Side-chain replacements in a minibinder against a phasin family protein

The target was a phasin family protein from Actinomycetes.

Target sequence: MADSTSNKSTGGAADKGADKGAFDEAVARGQEVFETTEARIRELNEQIIDAAKKTGSTSLDTYEKALSSILEYETKAAEATQIDFVNAVTKAHVSFVTDMSKAFTDAAREMLK

Starting binder sequence: LVESAKAANRKLYLDQLSFLEDLAEGKGDKAERLVKDFQKFYEKKNKEHNKEVDALEAEAKKLHN

All structures and effects described here came from computational prediction, and real binding may differ.

The first design put glutamate in place of the binder's Asp15, tyrosine in place of Gln16 and His49, and valine in place of Tyr42. Asp15 had paired with target Arg42, Gln16 had hydrogen-bonded to target Ser101, and the other two had touched target Phe96. The modelled interaction was about as strong as before, so the starting binder remained the parent sequence. Glu15 kept the salt bridge, Tyr16 hydrogen-bonded to target Tyr63, and Tyr49 reached target His93. Lost packing around target Asp99 and Met100 may have offset the gains.

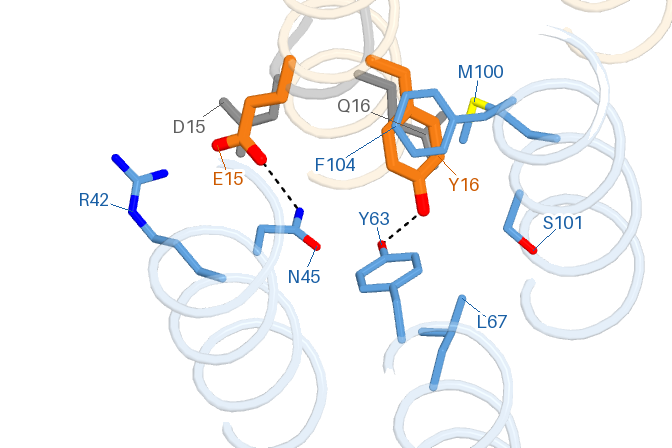
Tyrosine in place of Gln16 and glutamate in place of Asp15 near target Arg42, Tyr63 and Ser101, with old side chains gray, new ones orange and target residues blue. Dashes in these pictures mark polar contacts in a single prediction; the discussion ignores those that don't recur across predictions.

Isoleucine in place of Asn9 came with tyrosine in place of Val35, valine in place of Asn46 and leucine in place of Glu57. Asn9 had hydrogen-bonded to target His93 and Glu57 had rested on target Phe85, while the others made little contact. The modelled interaction got weaker. Ile9 still touched target Phe96 but could not form the hydrogen bond, one possible cost among the four replacements.

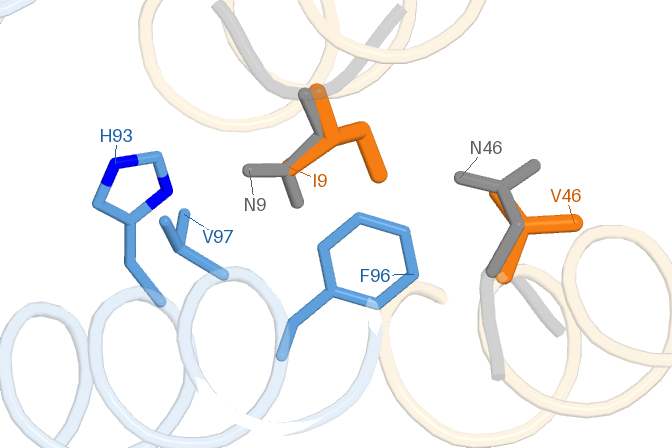
Isoleucine in place of Asn9 and valine in place of Asn46, near target His93 and Phe96.

Another design had phenylalanine in place of Tyr13, asparagine in place of Gln16, alanine in place of Phe41 and proline in place of Leu56. Phe41 had covered target Asp99, Met100 and Ala103, and Leu56 had covered target Phe85, Ala88 and Val89. The modelled interaction held about level. Most of that packing disappeared, while Asn16 hydrogen-bonded to target Asn45. The contacts did not explain this tolerance, especially as proline usually disrupts helices.

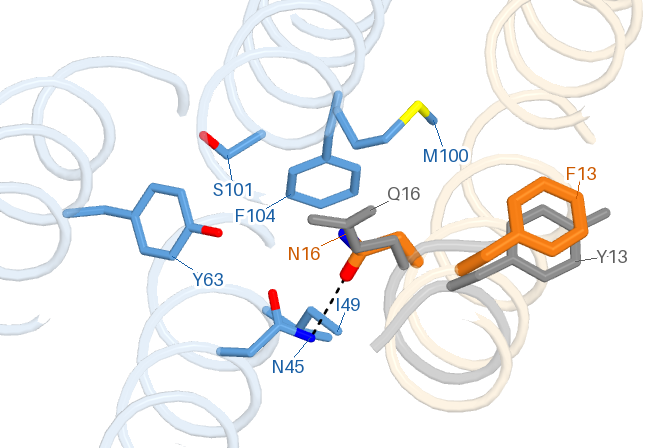
Asparagine in place of Gln16 and phenylalanine in place of Tyr13, near target Asn45, Met100 and Phe104.

Glycine went in place of Val2, a neighbour of target Phe85, and isoleucine in place of Leu23, which lay against target Ala108, Met111 and Leu112. Little changed in the strength of the modelled interaction. Ile23 kept the same partners and Gly2 only grazed target Val89, suggesting that either isomer suited position 23 and that Val2 contributed little.

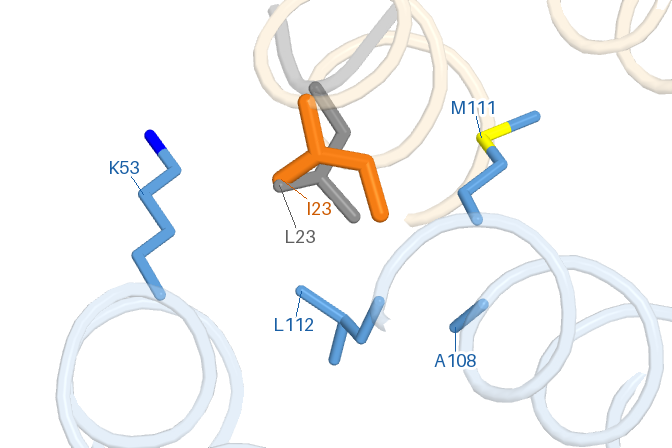
Isoleucine in place of Leu23, near target Ala108, Met111 and Leu112.

Tryptophan in place of Lys45 was tried alone. The lysine had lain along target Phe96 and Met100 and formed a salt bridge with target Asp99. The modelled interaction was essentially unchanged. Trp45 met target Ser95 and Phe96 and hydrogen-bonded to the same aspartate, so its ring and NH group probably stood in for lysine's hydrocarbon stem and charged tip.

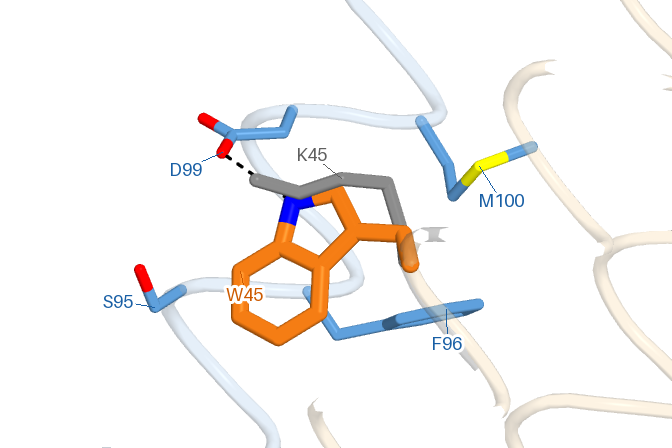
Tryptophan in place of Lys45, near target Phe96 and Asp99.

Phenylalanine was then put in place of both Asp15, the partner of target Arg42, and His49, which sat on target Ala92 and Phe96. This left the modelled interaction much as it was. Phe15 lay against target Asn45 and Ile49, and Phe49 added target His93. The new packing may have balanced the lost salt bridge.

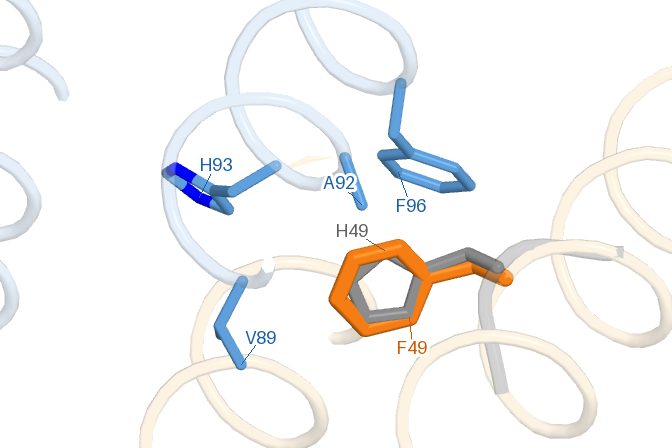
Phenylalanine in place of His49, near target Ala92, His93 and Phe96.

The next design carried leucine in place of Gln16 and Phe19, both neighbours of target Phe104, with alanine in place of Leu56 and tyrosine in place of Ala60, both neighbours of target Phe85. The modelled interaction stayed at a similar strength. Both new leucines still reached target Phe104. Tyr60 spanned target Phe23 and Phe85, perhaps making up for the packing that Ala56 gave up.

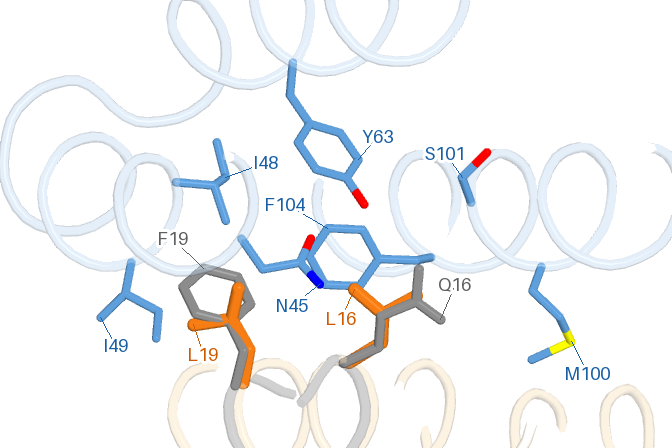
Leucine in place of Phe19 and Gln16, near target Ile49 and Phe104.

On the binder's second helix, tyrosine went in place of Phe41, tryptophan in place of Tyr42, histidine in place of Lys45 and phenylalanine in place of Val53. The first three had surrounded target Met100, and Val53 had touched target Val89. A weaker modelled interaction resulted. His45 traded the salt bridge to target Asp99 for a hydrogen bond, Trp42 lost target Phe96, and Phe53 met target Ala92 and His93. Binder Leu56 and Glu57 also left target Phe85, so the added bulk may have seated the helix less well.

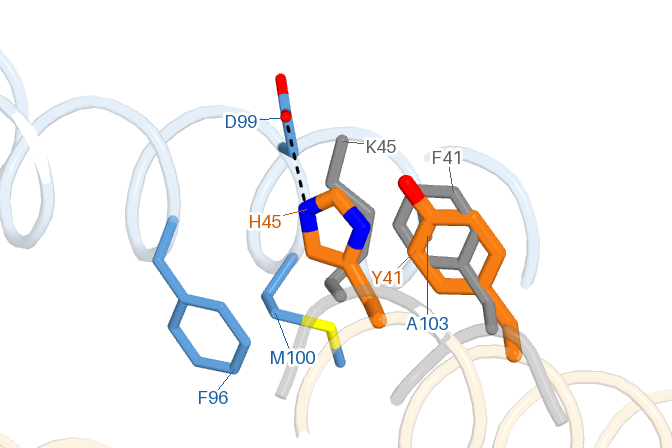
Histidine in place of Lys45 and tyrosine in place of Phe41, near target Asp99 and Met100.

Phenylalanine in place of His49, beside target Ala92 and Phe96, was paired with threonine in place of Val53, beside target Val89. The modelled interaction became neither clearly stronger nor weaker. Phe49 again added target His93, while the more polar Thr53 made only light contact, so small effects may have cancelled.

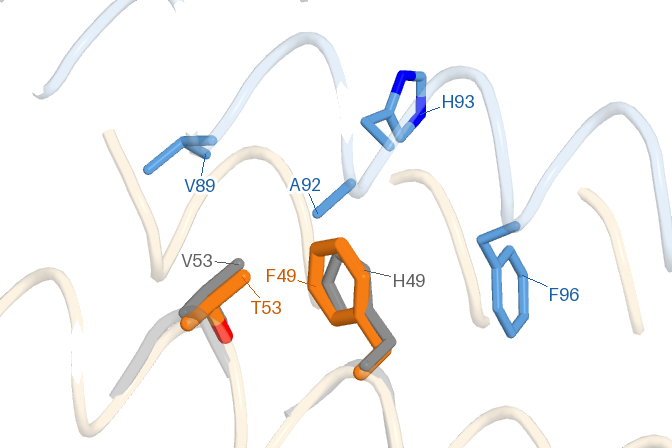
Phenylalanine in place of His49 and threonine in place of Val53, near target Val89 and His93.

Toward the binder's C-terminus, leucine went in place of Glu52, alanine in place of Glu57, methionine in place of Leu63 and serine in place of Asn65. The glutamates had touched target Ala92 and Phe85 respectively, and the others almost nothing. No appreciable change in the modelled interaction followed. Leu52 and Ala57 kept those partners, suggesting that neither contact relied on charge.

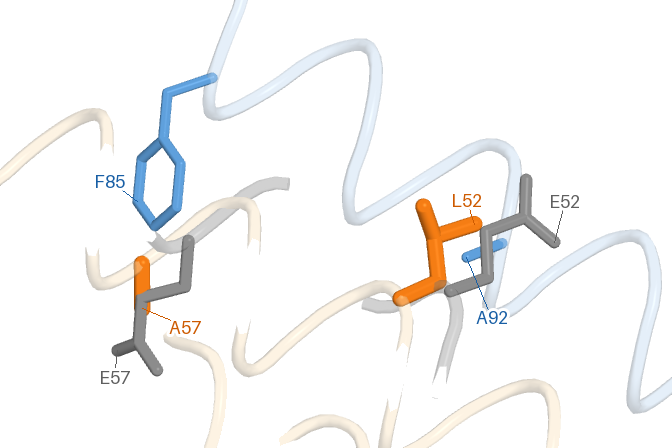
Leucine in place of Glu52 and alanine in place of Glu57, near target Phe85 and Ala92.

A single replacement put phenylalanine in place of Leu1, which sat among target Gly30, Phe34, Phe85, Val86 and Val89. The modelled interaction remained comparable. The ring additionally reached target Val27 and Gln31, but covering more surface from the end of the chain apparently brought little.

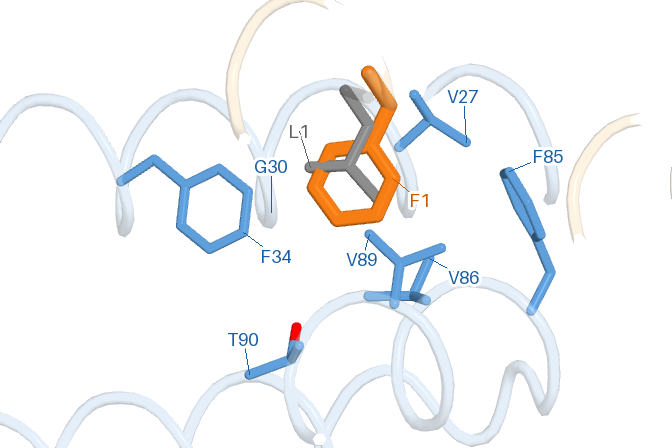
Phenylalanine in place of Leu1, near target Val27, Phe34 and Phe85.

Glycine in place of Ala8 was combined with phenylalanine in place of Leu20 and Leu56, and isoleucine in place of Phe38. Ala8 had made little contact, the leucines had rested on hydrophobic patches around target Phe104 and Phe85, and Phe38 had covered target Met100, Ala103 and Phe104. The modelled interaction weakened, leaving the starting binder as the parent sequence. Both new rings kept the leucines' partners, while Ile38 shifted to target Ala107. Glycine may have loosened the first helix, though no replacement was tested separately.

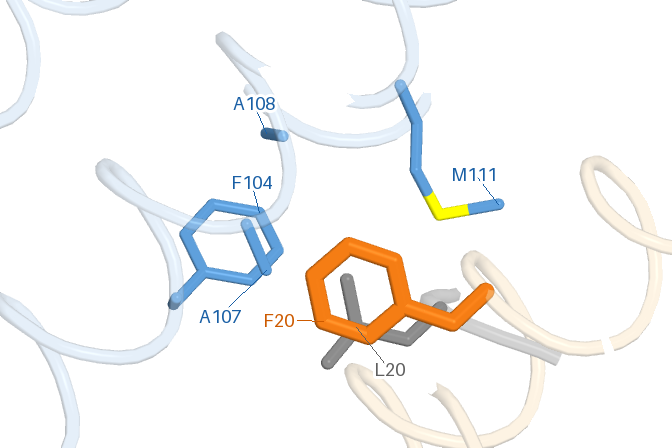
Phenylalanine in place of Leu20, near target Phe104, Ala107 and Met111.

Glutamate in place of Phe19 changed a residue lying on target Ile49 and Phe104. The modelled interaction got stronger, and this design became the parent sequence. Glu19 kept both partners, binder Asp22 formed a salt bridge with target Lys53, and binder Leu12 reached target Ile41. However, Glu19 and Asp15 lay near the like-charged target Glu46, and the salt bridges to target Glu38 and Arg42 were lost. The slimmer side chain may have let the helix settle differently, but the contacts only partly explained the gain.

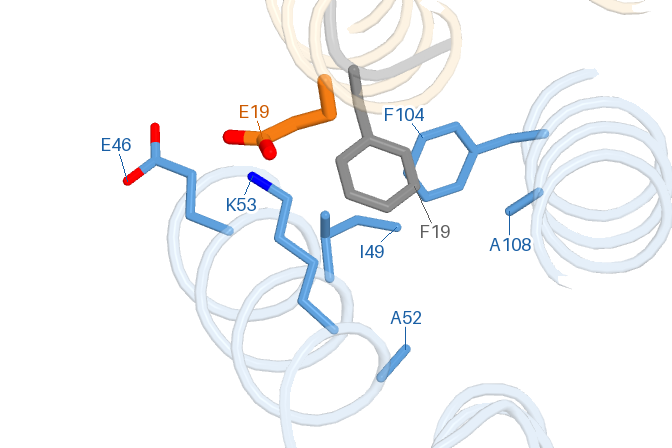
Glutamate in place of Phe19, near target Glu46, Ile49 and Phe104.

That parent received methionine in place of Leu1, valine in place of Ala5, and phenylalanine in place of Asp15 and His49. Leu1 and Ala5 had touched target Phe34, Asp15 had sat near target Glu46, and His49 on target Phe96. The modelled interaction strengthened, and all four were carried forward. Val5 and Phe49 both reached target His93, Phe15 met target Asn45 and Ile49, and Met1 covered less than leucine had. The phenylalanine pair had been neutral earlier, so fuller packing at position 5 or relief of the new charge repulsion were plausible contributors.

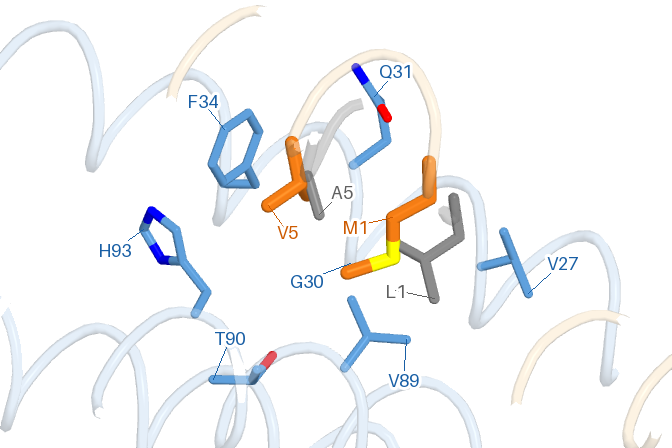
Methionine in place of Leu1 and valine in place of Ala5, near target Phe34, Val89 and His93.

Next came serine in place of Phe15, lysine in place of Asp22, arginine in place of Lys30 and phenylalanine in place of Val53. Phe15 had leaned on target Asn45 and Ile49, while the others by then had little or no contact. With a stronger modelled interaction, this design took over as the parent sequence. Ser15 hydrogen-bonded to target Asn45, Arg30 formed a salt bridge with target Glu110, and Lys22 had no steady partner. Phe53 now covered target Phe85 and Val89, unlike in its earlier appearance, suggesting that its fit depended on the surrounding binder residues. Any of these new contacts could have helped.

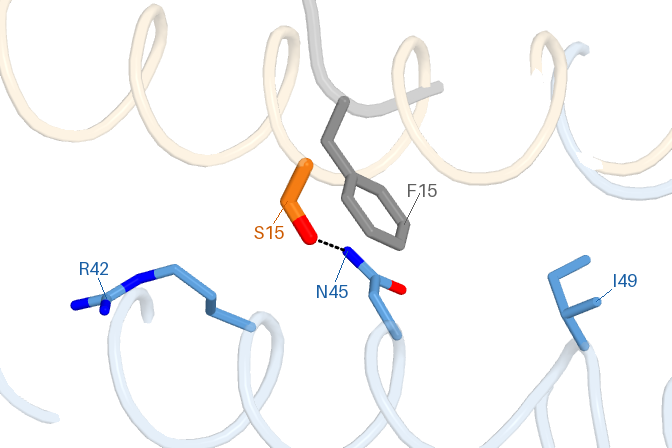
Serine in place of Phe15, near target Arg42, Asn45 and Ile49.

Alanine went in place of Met1, which touched target Val27 and Phe85, and aspartate in place of Phe38, which covered target Met100, Ala103 and Phe104. The modelled interaction grew stronger, and both replacements were kept. Neither new residue did more than brush the target, and binder Ala31 took over from Leu20 against target Met111. These contacts offered no clear reason for the gain.

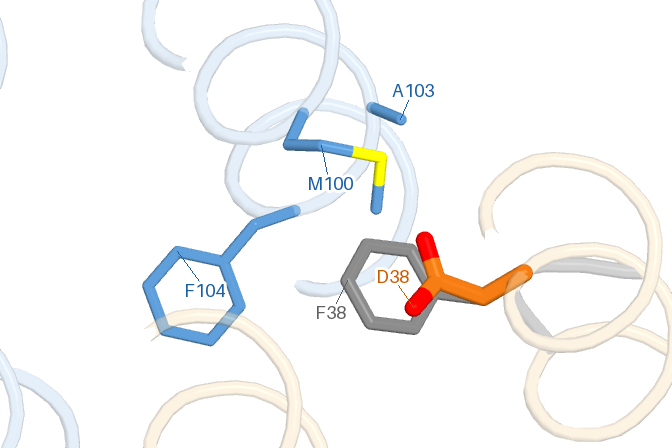
Aspartate in place of Phe38, near target Met100, Ala103 and Phe104.

A further design had phenylalanine in place of Ala1, glutamate in place of Arg30, isoleucine in place of Phe53 and asparagine in place of His64. Ala1 had grazed target Gln31, Arg30 had held both the side chain and backbone of target Glu110, Phe53 had spanned target Phe85 and Val89, and His64 had touched target Phe23. The modelled interaction became much weaker. Phe1 packed broadly and Asn64 kept its partner, but Glu30 lost contact and Ile53 no longer reached target Phe85. Charge reversal near target Glu110 and the missing ring at position 53 were likely contributors.

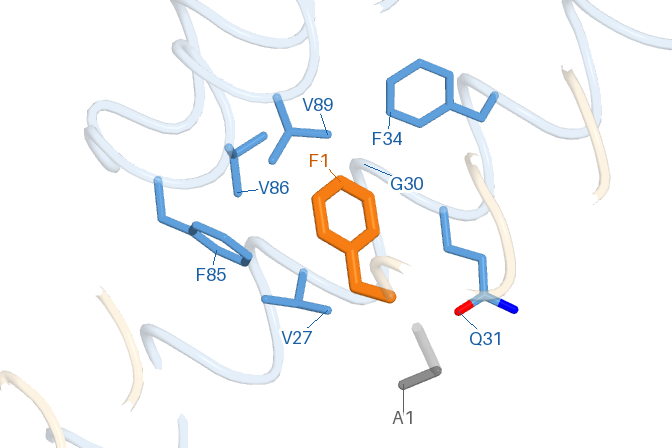
Phenylalanine in place of Ala1, near target Val27, Phe34 and Phe85.

Alanine in place of Val5 was tried with methionine in place of Lys45. Val5 had touched target Phe34 and His93, and Lys45 had paired with target Asp99. The result was a far weaker modelled interaction. The binder sat differently on the target, with Ala5 near target Ala103 and Met45 against target Ile41 and Phe96. Since earlier designs had tolerated Ala5, losing a polar partner for target Asp99, which lysine and tryptophan both supplied, may have mattered, perhaps together with the reduced packing.

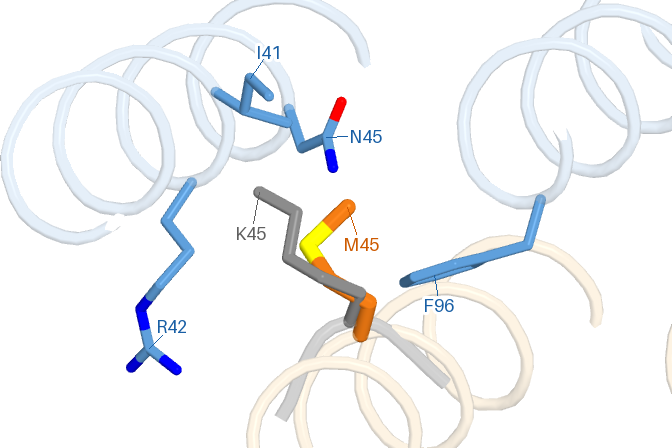
Methionine in place of Lys45, near target Ile41 and Phe96, with the old binder laid onto the new pose.

Aspartate in place of Ser15 was combined with phenylalanine in place of Glu19, glutamate in place of Asp29 and lysine in place of Arg30. Ser15 and Glu19 had both met target Asn45, Arg30 had held target Glu110, and Asp29 had no regular partner. The modelled interaction came out weaker, and the parent sequence stood. Asp15 paired with target Arg42, but Phe19 exchanged target Asn45 for Ala52, and Lys30 kept the salt bridge without the backbone hydrogen bond. Undoing Glu19, which had helped on its own, probably contributed.

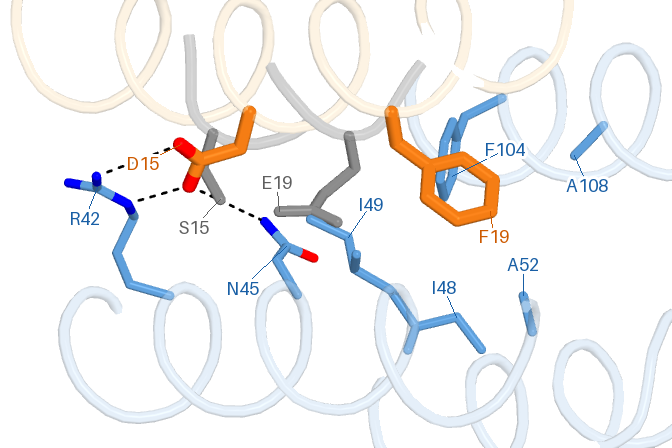
Phenylalanine in place of Glu19 and aspartate in place of Ser15, near target Arg42, Asn45 and Ile49.

The best design overall carried Ala1, Val5, Ser15, Glu19, Lys22, Arg30, Asp38, Phe49 and Phe53, and its modelled interaction was far stronger than that of the starting binder.

Final binder sequence: AVESVKAANRKLYLSQLSELEKLAEGKGDRAERLVKDDQKFYEKKNKEFNKEFDALEAEAKKLHN

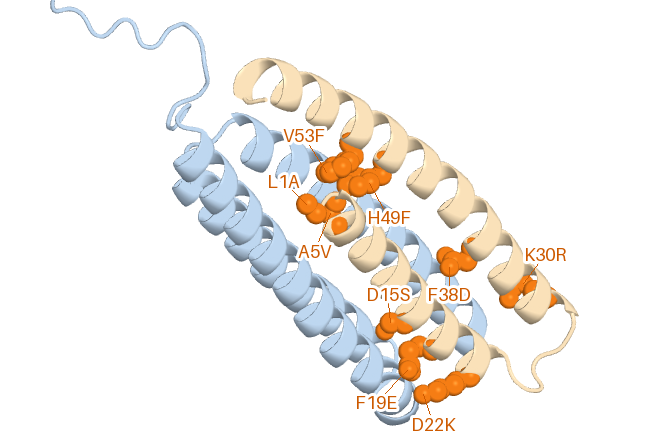
The final complex, with the target pale blue, the binder pale orange and side chains that differ from the start as orange spheres.

Overall, the predictions favored two binder helices laying hydrophobic side chains along the target's helices. Val5 met target Phe34 and His93, Leu12 met target Ile41 and Val97, and Leu20 and Leu23 covered the target from Phe104 to Leu112. On the second helix, Tyr42 and Phe49 lay on target Phe96, and Phe53 and Leu56 on target Phe85 and Val89. Around this core, the predictions favored glutamate over phenylalanine at binder position 19, a small hydrogen-bonding residue at 15 for target Asn45, arginine at 30 for target Glu110, and a large hydrogen-bond donor at 45 for target Asp99. Only the gain from Glu19 was isolated by a single replacement.

Large hydrophobic residues appeared unnecessary at binder positions 1 and 38. The predictions disfavored combinations that put a negative charge at 30, removed the polar group at 45 while shrinking position 5, brought glycine to 8 or isoleucine to 9, or crowded several new rings into positions 41, 42, 45 and 53 at once.